The binder covers a mostly helical surface of a Coenzyme Q-binding protein COQ10 START domain-containing protein from Cyanophyceae, where exposed phenylalanines and valines lie beside polar and charged residues.

Target: MSEWLEHTVQVEVEQPIDRVWQLWADVEQLPNWMNWITSVQVLENQPELSRWTLSTAGLQFSWKSKITKQIPNQIIQWESIDGLPNRGAIRFYDRATSTIVKMTISYAVPELLARVMNTPFVGRFVESTIQADLDRFRDYAMR

Starting antibody Fv: VH: EVTLKESGPALVKPTQTLTLTCTFSGFSLSKSLVAVGWIRQPPGKALEWLANILGDDDKHYNPSLKNRLTISKDTSKNQVVLTMTNMDPVDTATYYCARLEPFDIDVWGQGTMVTVSS VL: DIQMTQSPSSLSASVGDRVTITCLASEDIIILLAWYQQKPGKAPKLLIYAASTLQSGVPSRFSGSGSGTDYTLTISSLQPEDFATYYCQQFYDTTVTFGGGTKVEIK

Co-folded model of the target and the binder:
């Protein structure tokens, strides 16, 4: 049996929304700031699909993602179609001279693992990891 | 190879503030799934957790000591600093720096003995 | 806070003996419990995490079991290098707590 977990993290980036959007819209650039992602490859004949490869703790995982919504300067939304079940959205909010990037990620895991991941201590490590990637994006965007 | 090493004074007078620095190598707090924390052990007594800090600067403190403890990090130097105010002879202990993972504390420093006396 | 009650506080055993140490949590910690070995003058060493998973390099004579509130560390055939103090520790709550320790001494 599987249960879905959800995390929402955000960061404020002192850059115009057009610049922030352009960085996220080119998903093949994600490994430049997402430490756990080693590559993203958009499929040649199906541009809404991409192959994602994740490496952590010496293990490697791969899945295909489909872009389900993409509205410039507003939202990028995706879902997996094989491998680890996951879906999510990246939302962009204009603050004149800065941009808020808000990312929601959902994924499914076996029920026992979900119980462990929902405990106060272990759950904070998962969220801290996702937040750290967003903080790294802020630093990357300021180059 | 992952290592952590504690540094700070061996002797502190009552009421003084203790500052301990943990310098680590072989990993970074900017990476996922790790934290750095402090645990102490009075001579002949059990282990007592003090504080830890995660890569996104999330901090947790032992509730019985919360008003006396401050933990911070300098990611560029691979350092974590613990400050403990109003030291008392009962705080005499070996102080350990350690790496925490979601399910365990897998690497410990060698520890530094801190004696609090007049 | 989650209180960890460890028993016995000390025990005497001979080489080759089977040794059992117990740890009781004041509330359900699922399986978020680790066991550590500490020799005098040394930092603790991780033996077991997630209640029953052996850390790499730990001899197979060590085993852990339990769930909920009741946990056990077993040494199936005590060796000379196993005389040490053993601690349990929970990772369920953000407030980390250790058991009081069990000193295993040579008979």
């Amino acid at each position: 049996m599987s249960e879905w977990l959800e995390h929402t993290v955000q960061v404020e980036v002192e850059q115009p929304i057009d610049r922030v959007w352009q960085l996220w819209a080119d998903v093949e650039q994600l490994p430049n700031w997402m430490n756990w992602i080693t590559s993203v490859q958009v499929l040649e004949n199906q541009p809404e699909l991409s192959r994602w490869t994740l490496s952590t703790a010496g293990l490697q995982f791969s899945w295909k993602s489909k872009i389900t919504k993409q509205i410039p300067n507003q939202i990028i939304q995706w879902e997996s179609i094989d491998g680890l079940p996951n879906r999510g959205a990246i939302r962009f909010y204009d603050r004149a001279t800065s941009t808020i990037v808000k990312m929601t990620i959902s994924y499914a895991v076996p029920e026992l693992l979900a119980r462990v991941m929902n405990t106060p201590f272990v759950g904070r490590f998962v969220e801290s990891t996702i937040q750290a990637d967003l903080d790294r994006f802020r630093d990357y965007a300021m180059r | 190879e992952v290592t952590l090493k504690e540094s700070g004074p061996a002797l502190v007078k009552p009421t003084q503030t203790l500052t301990l620095t943990c310098t680590f190598s072989g990993f970074s707090l900017s990476k996922s799934l790790v934290a750095v924390g402090w645990i102490r052990q009075p001579p002949g007594k059990a282990l007592e957790w003090l504080a830890n800090i995660l890569g996104d600067d999330d901090k947790h403190y032992n509730p019985s000591l919360k008003n006396r403890l401050t933990i911070s990090k300098d990611t560029s130097k691979n350092q974590v600093v613990l400050t403990m105010t109003n030291m008392d002879p009962v705080d005499t202990a070996t102080y350990y720096c350690a790496r925490l993972e979601p399910f365990d504390i897998d690497v410990w420093g060698q520890g530094t003995m801190v004696t609090v006396s007049s | 806070d989650i209180q960890m009650t460890q028993s016995p506080s000390s025990l005497s055993a001979s080489v080759g003996d089977r040794v059992t140490i117990t740890c009781l949590a004041s509330e359900d910690i699922i399986i978020l419990l680790a066991w550590y070995q500490q020799k005098p003058g040394k930092a603790p060493k991780l033996l077991i995490y997630a209640a029953s998973t052996l850390q790499s390099g730990v001899p197979s004579r060590f085993s852990g079991s339990g769930s909920g509130t009741d946990y056990t560390l077993t040494i199936s055939s005590l060796q000379p290098e196993d005389f040490a103090t053993y601690y349990c520790q929970q990772f369920y709550d953000t407030t980390v707590t250790f058991g009081g320790g069990t000193k295993v001494e040579i008979k």

Residues are numbered sequentially along each chain. Every structure and change in binding here is a prediction, with nothing measured.

Would heavy-chain S32R + L100K be expected to lose grip on the target? Yes, it loosens greatly, so the start remains the baseline, the best design so far. Originally, S32 in CDR-H1 rests against target T129, and L100 in CDR-H3 against target F121. The variant cannot be placed reliably, though long, charged side chains may suit these sites poorly.

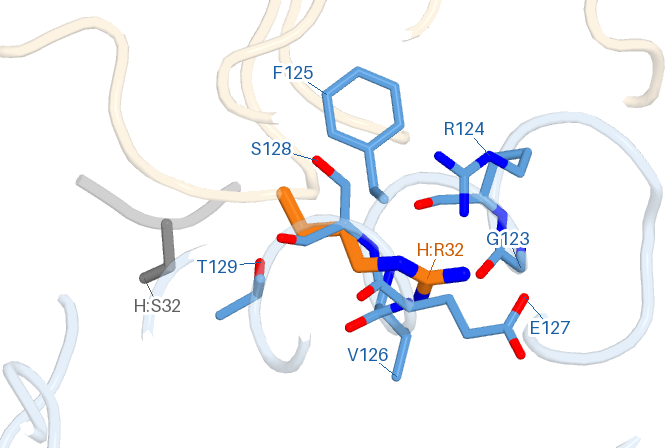
Heavy-chain S32R near target F125, S128 and T129, with the old side chain gray, the new one orange and the target's residues blue. Only one of the repeated predictions is pictured each time, with dashes for its possible hydrogen bonds; the text goes by what most predictions agree on, which may be fewer bonds.

Relative to the baseline, is heavy-chain S32G + E101R modelled as tighter or looser? Tighter, and both edits carry forward. G32 keeps little of serine's contact with target T129, and R101, like the glutamate, only grazes target F121 and F125. Heavy-chain D56 gains a backbone hydrogen bond to target S128, so the benefit may be indirect.

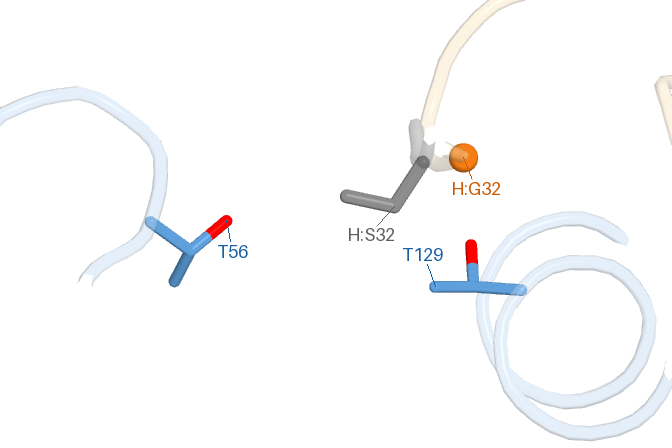
Heavy-chain S32G beside target T56 and T129.

Would heavy-chain L33I + light-chain L32D give a stronger or weaker predicted binder? Far weaker, with no dependable pose. In the baseline, heavy-chain L33 lies against target F125 and makes a backbone hydrogen bond to T129, while light-chain L32 covers target T119 and V122. Burying an aspartate there is probably costly, though the branched isoleucine could also contribute.

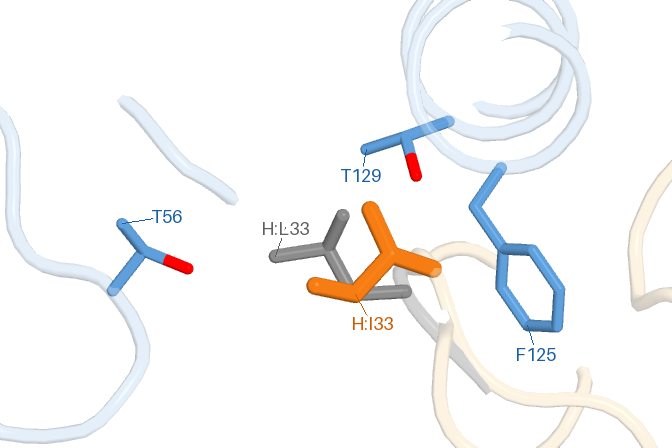
Heavy-chain L33I beside target T56, F125 and T129.

Is heavy-chain L54W + P102L + light-chain Y92L predicted to outperform the baseline at binding? No, it underperforms badly. Heavy-chain L54 had fitted against target R124, F125 and S128, heavy-chain P102 against V122 and F125, and light-chain Y92 along T119 to F121. Tryptophan may be too bulky, but without a trustworthy pose the cause stays open.

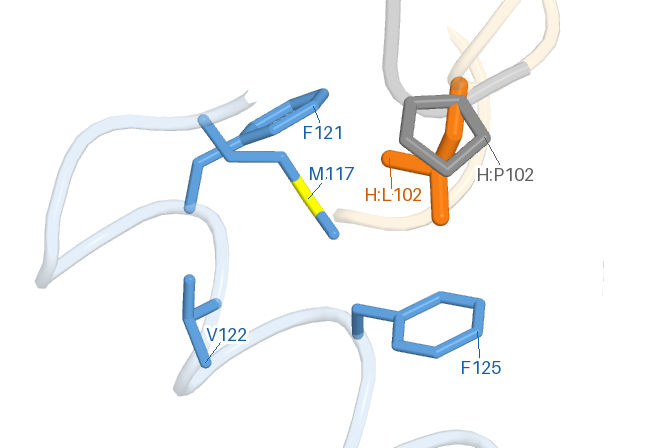
Heavy-chain P102L among target F121, V122 and F125.

Is heavy-chain S30F + light-chain Y92F computed to bind worse than the baseline? No, they are comparable, and the baseline stays. Heavy-chain position 30 keeps its backbone hydrogen bond to target R136. Light-chain F92 still covers target T119 and P120 and bonds backbone to backbone with F121, suggesting that the tyrosine hydroxyl is dispensable.

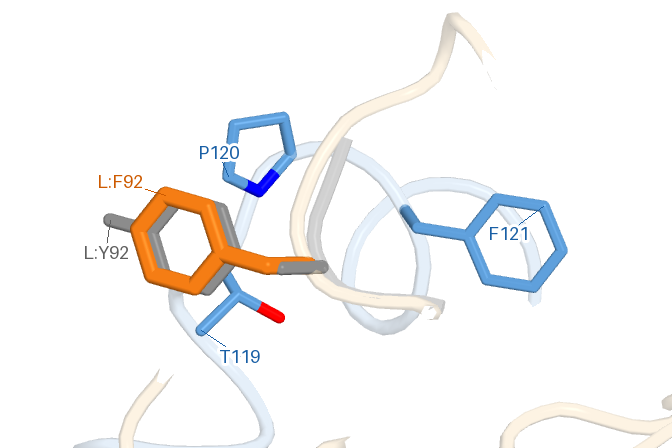
Light-chain Y92F beside target T119, P120 and F121.

If heavy-chain R101G + P102I + light-chain V96L were made, would its predicted grip loosen? No, it stays about the same, and the edits are set aside. Heavy-chain position 101 remains marginal, I102 takes over proline's contacts with target V122 and F125, and light-chain L96 meets target F121 as valine did. Light-chain D28 gains a salt bridge to target R115, while heavy-chain L100 leaves F121.

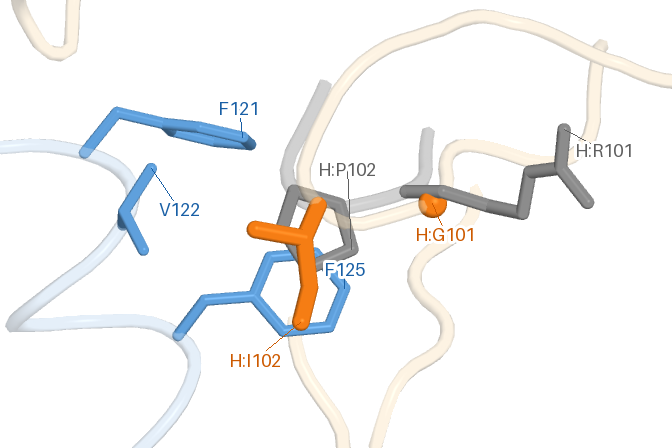
Heavy-chain R101G + P102I near target F121, V122 and F125.

Is light-chain I30F + V96Y expected to bind more tightly or more loosely than the baseline? Much more loosely. I30 in CDR-L1 had touched target R115, and V96 in CDR-L3 target F121. The aromatic replacements may crowd the interface, but no reliable structure shows this.

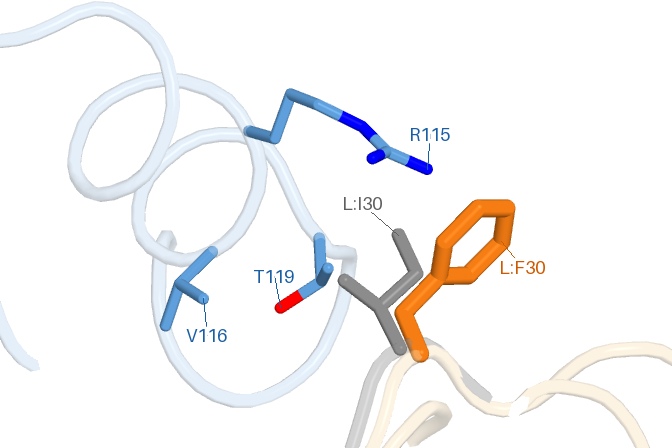
Light-chain I30F near target R115, V116 and T119.

With heavy-chain L33H + D56Q, is modelled binding stronger or weaker? Stronger, and this becomes the baseline. H33 trades leucine's contact with target F125 for a hydrogen bond to S128 and packing against S128, T129 and A132. Heavy-chain Q56 gives up aspartate's salt bridge to target R124 and hydrogen bonds to S128. Histidine's fit to this polar patch may outweigh those losses, though neither edit is tested alone.

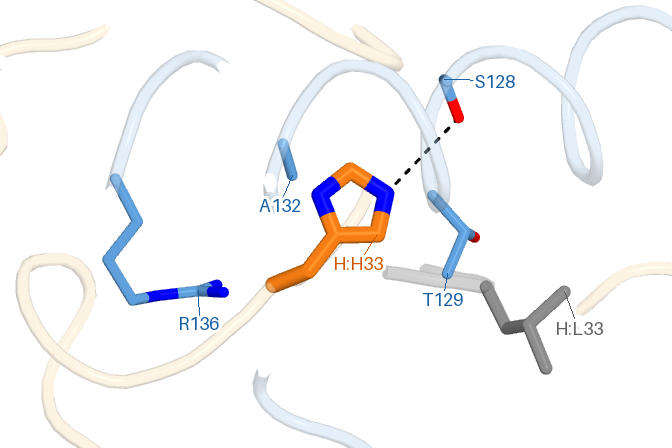
Heavy-chain L33H near target S128, T129, A132 and R136.

Does heavy-chain G55P + Q56D + light-chain V96L outperform the baseline in predicted binding? Yes, by a wide margin, and all three edits carry forward. In CDR-H2, P55 presses against target S128 and T129, where glycine offered almost nothing, and may stiffen the loop. The restored D56 regains its bonds to target R124 and S128. Light-chain L96 keeps valine's contact with target F121, while heavy-chain H33 shifts onto target N35 and W36 and hydrogen-bonds to D133.

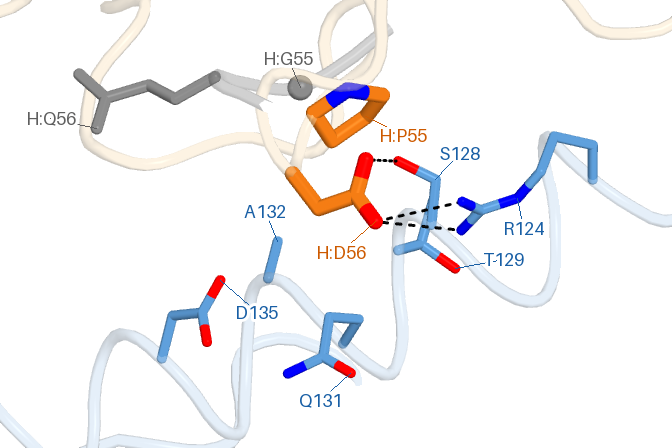
Heavy-chain G55P + Q56D beside target R124, S128, T129 and Q131.

Is heavy-chain N52M + P55L + light-chain L96R predicted to bind worse than the baseline? Yes, far worse. Heavy-chain M52 adds packing against target F121, but L55 abandons S128 and T129 for A132, and heavy-chain H33 loses its bond to target D133. Light-chain R96 still reaches target F121, where its charge may be poorly accommodated.

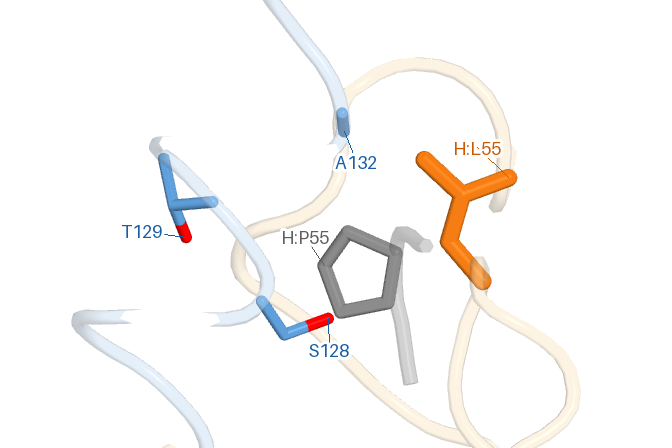
Heavy-chain P55L beside target S128, T129 and A132.

Would heavy-chain K31Y + H33F be expected to lose grip? Yes, it loosens. Y31 leans on target N35 in place of a backbone hydrogen bond. F33 finds nonpolar contacts with target W36, F125 and V126, but lacks histidine's hydrogen bonds to target D133 and the T129 backbone. The new packing apparently does not repay the lost bonds.

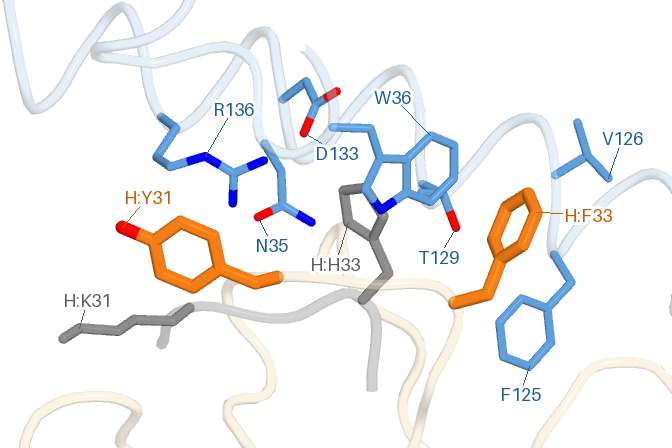
Heavy-chain K31Y + H33F near target N35, W36, F125, T129 and D133.

Against the baseline, is heavy-chain H33L + D56N computed to be tighter or looser? Far looser. L33 still touches target W36 and T129, but its side chain cannot hydrogen-bond. Neutral N56 stays near target S128 and Q131 without the R124 salt bridge or the bonds to S128. Both polar anchors go together, so their shares are unknown.

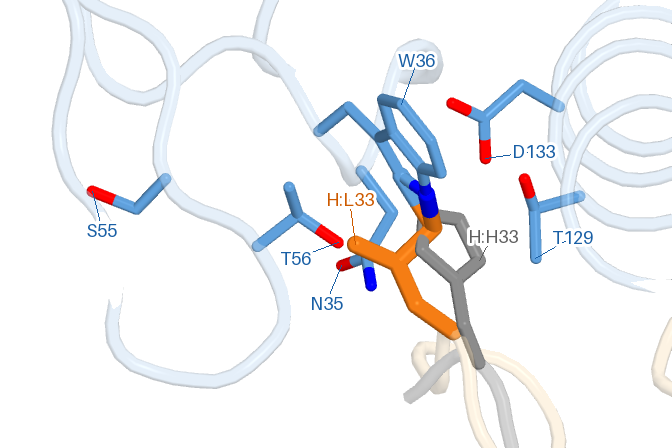
Heavy-chain H33L among target N35, W36, T129 and D133.

Would heavy-chain L100P + light-chain I30T make a stronger or weaker predicted binder? Neither, and the baseline stands. Heavy-chain position 100 only skims target F125 before and after, as light-chain position 30 does target V116 and T119. Such faint contacts probably leave little to lose.

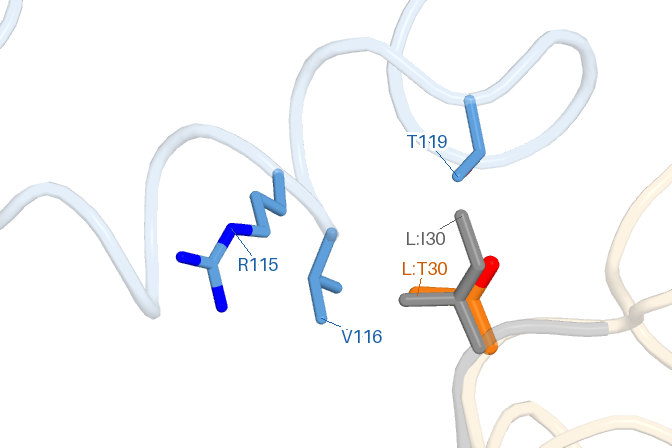
Light-chain I30T near target R115, V116 and T119.

Is heavy-chain P55G + light-chain Y92F expected to outperform the baseline at binding? No, it falls far short. Glycine surrenders proline's packing against target S128 and T129, and heavy-chain H33 comes away from target N35 and W36. Light-chain F92 preserves tyrosine's contacts and was tolerated earlier, which points to the missing proline.

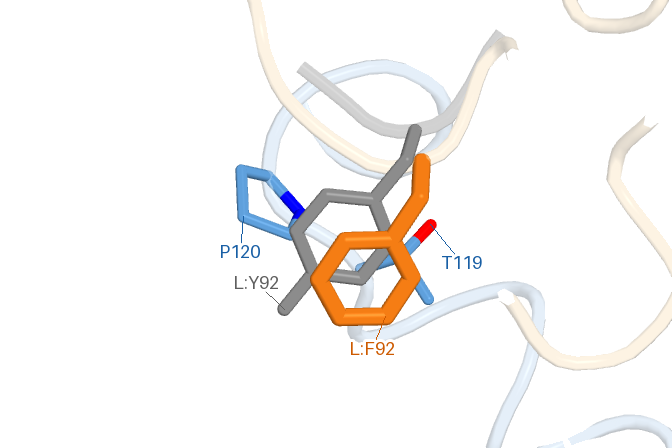
Light-chain Y92F beside target T119 and P120.

Is heavy-chain D56Q + light-chain L96F modelled as a worse binder than the baseline? Yes, much worse. Heavy-chain Q56 hydrogen-bonds to target D135 but forfeits the bonds to R124 and S128. Light-chain F96 remains on target F121, while heavy-chain P102 loses V122. Since D56Q appeared in an earlier improvement, its cost may depend on the neighboring proline, or the larger F96 may be responsible.

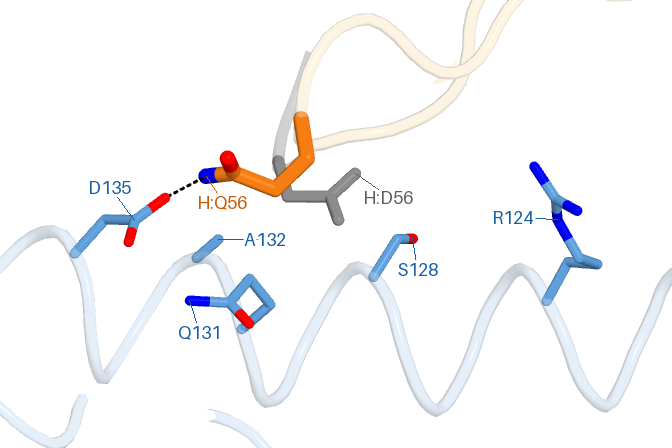
Heavy-chain D56Q near target R124, S128, Q131 and D135.

If light-chain F91N + D93G + L96M were made, would its predicted grip slacken? No, it holds about level, and the baseline is kept. N91 and M96 largely let go of target F121, while position 93 stays peripheral. The contacts do not explain why this costs so little.

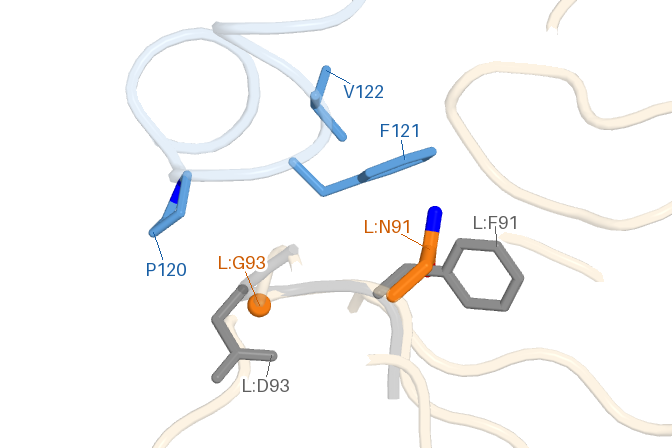
Light-chain F91N + D93G near target P120, F121 and V122.

Is heavy-chain H33L + D56N + P102I a tighter or looser predicted binder than the baseline? Much looser. L33 loses the hydrogen bonds to target T129 and D133, and N56 the bonds to target R124 and S128. I102 retains target V122 and F125 and adds A57, but this does not rescue the pair.

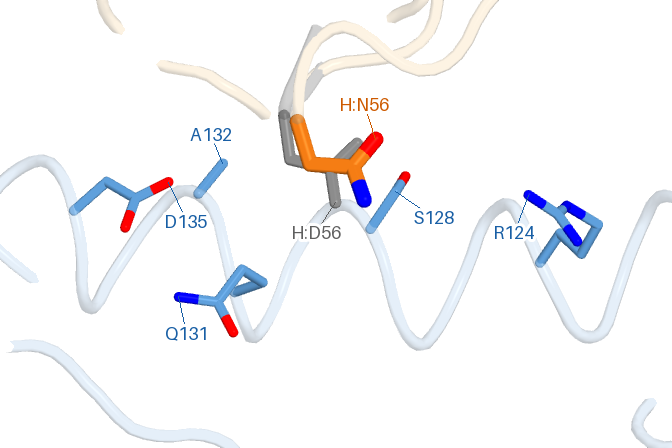
Heavy-chain D56N near target R124, S128, Q131 and A132.

The best design overall carries heavy-chain S32G + L33H + G55P + E101R + light-chain V96L. It has a confidently modelled interface and is predicted to bind far better than the start.

Its sequence: VH: EVTLKESGPALVKPTQTLTLTCTFSGFSLSKGHVAVGWIRQPPGKALEWLANILPDDDKHYNPSLKNRLTISKDTSKNQVVLTMTNMDPVDTATYYCARLRPFDIDVWGQGTMVTVSS VL: DIQMTQSPSSLSASVGDRVTITCLASEDIIILLAWYQQKPGKAPKLLIYAASTLQSGVPSRFSGSGSGTDYTLTISSLQPEDFATYYCQQFYDTTLTFGGGTKVEIK

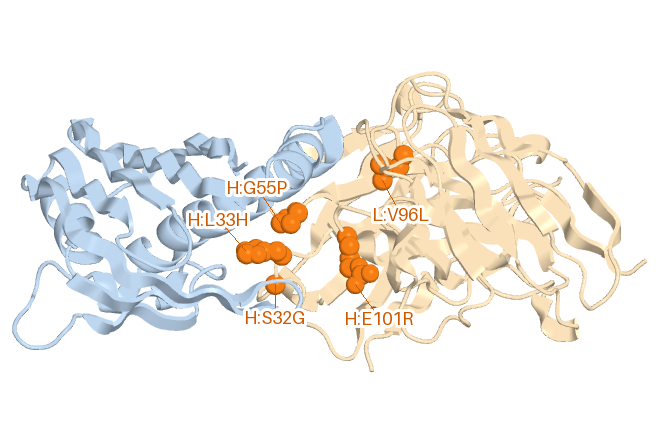
The whole final complex, with the target pale blue, the binder pale orange and side chains that differ from the start as orange spheres.

What does this target want from a binder? The predictions favor polar anchors beside a nonpolar patch. On the heavy chain, that means histidine at 33 to hydrogen-bond with target T129 and D133, proline at 55 against target S128 and T129, and aspartate at 56 to engage target R124 and S128. The target's nonpolar stretch, from V116 to F125, is covered by heavy-chain L54, P102 and F103, with light-chain L32, an aromatic ring at light-chain 92 and a medium-sized nonpolar residue at light-chain 96.

Heavy-chain positions 100 and 101 and light-chain positions 30, 91 and 93 tolerate some smaller side chains. The predictions disfavor removing the anchors or the proline at heavy-chain 55 once all three are in place. With less certainty, because the edits come in groups, they also disfavor charges at heavy-chain 32 or 100 and light-chain 32 or 96, and large rings at heavy-chain 54 or light-chain 30 and 96.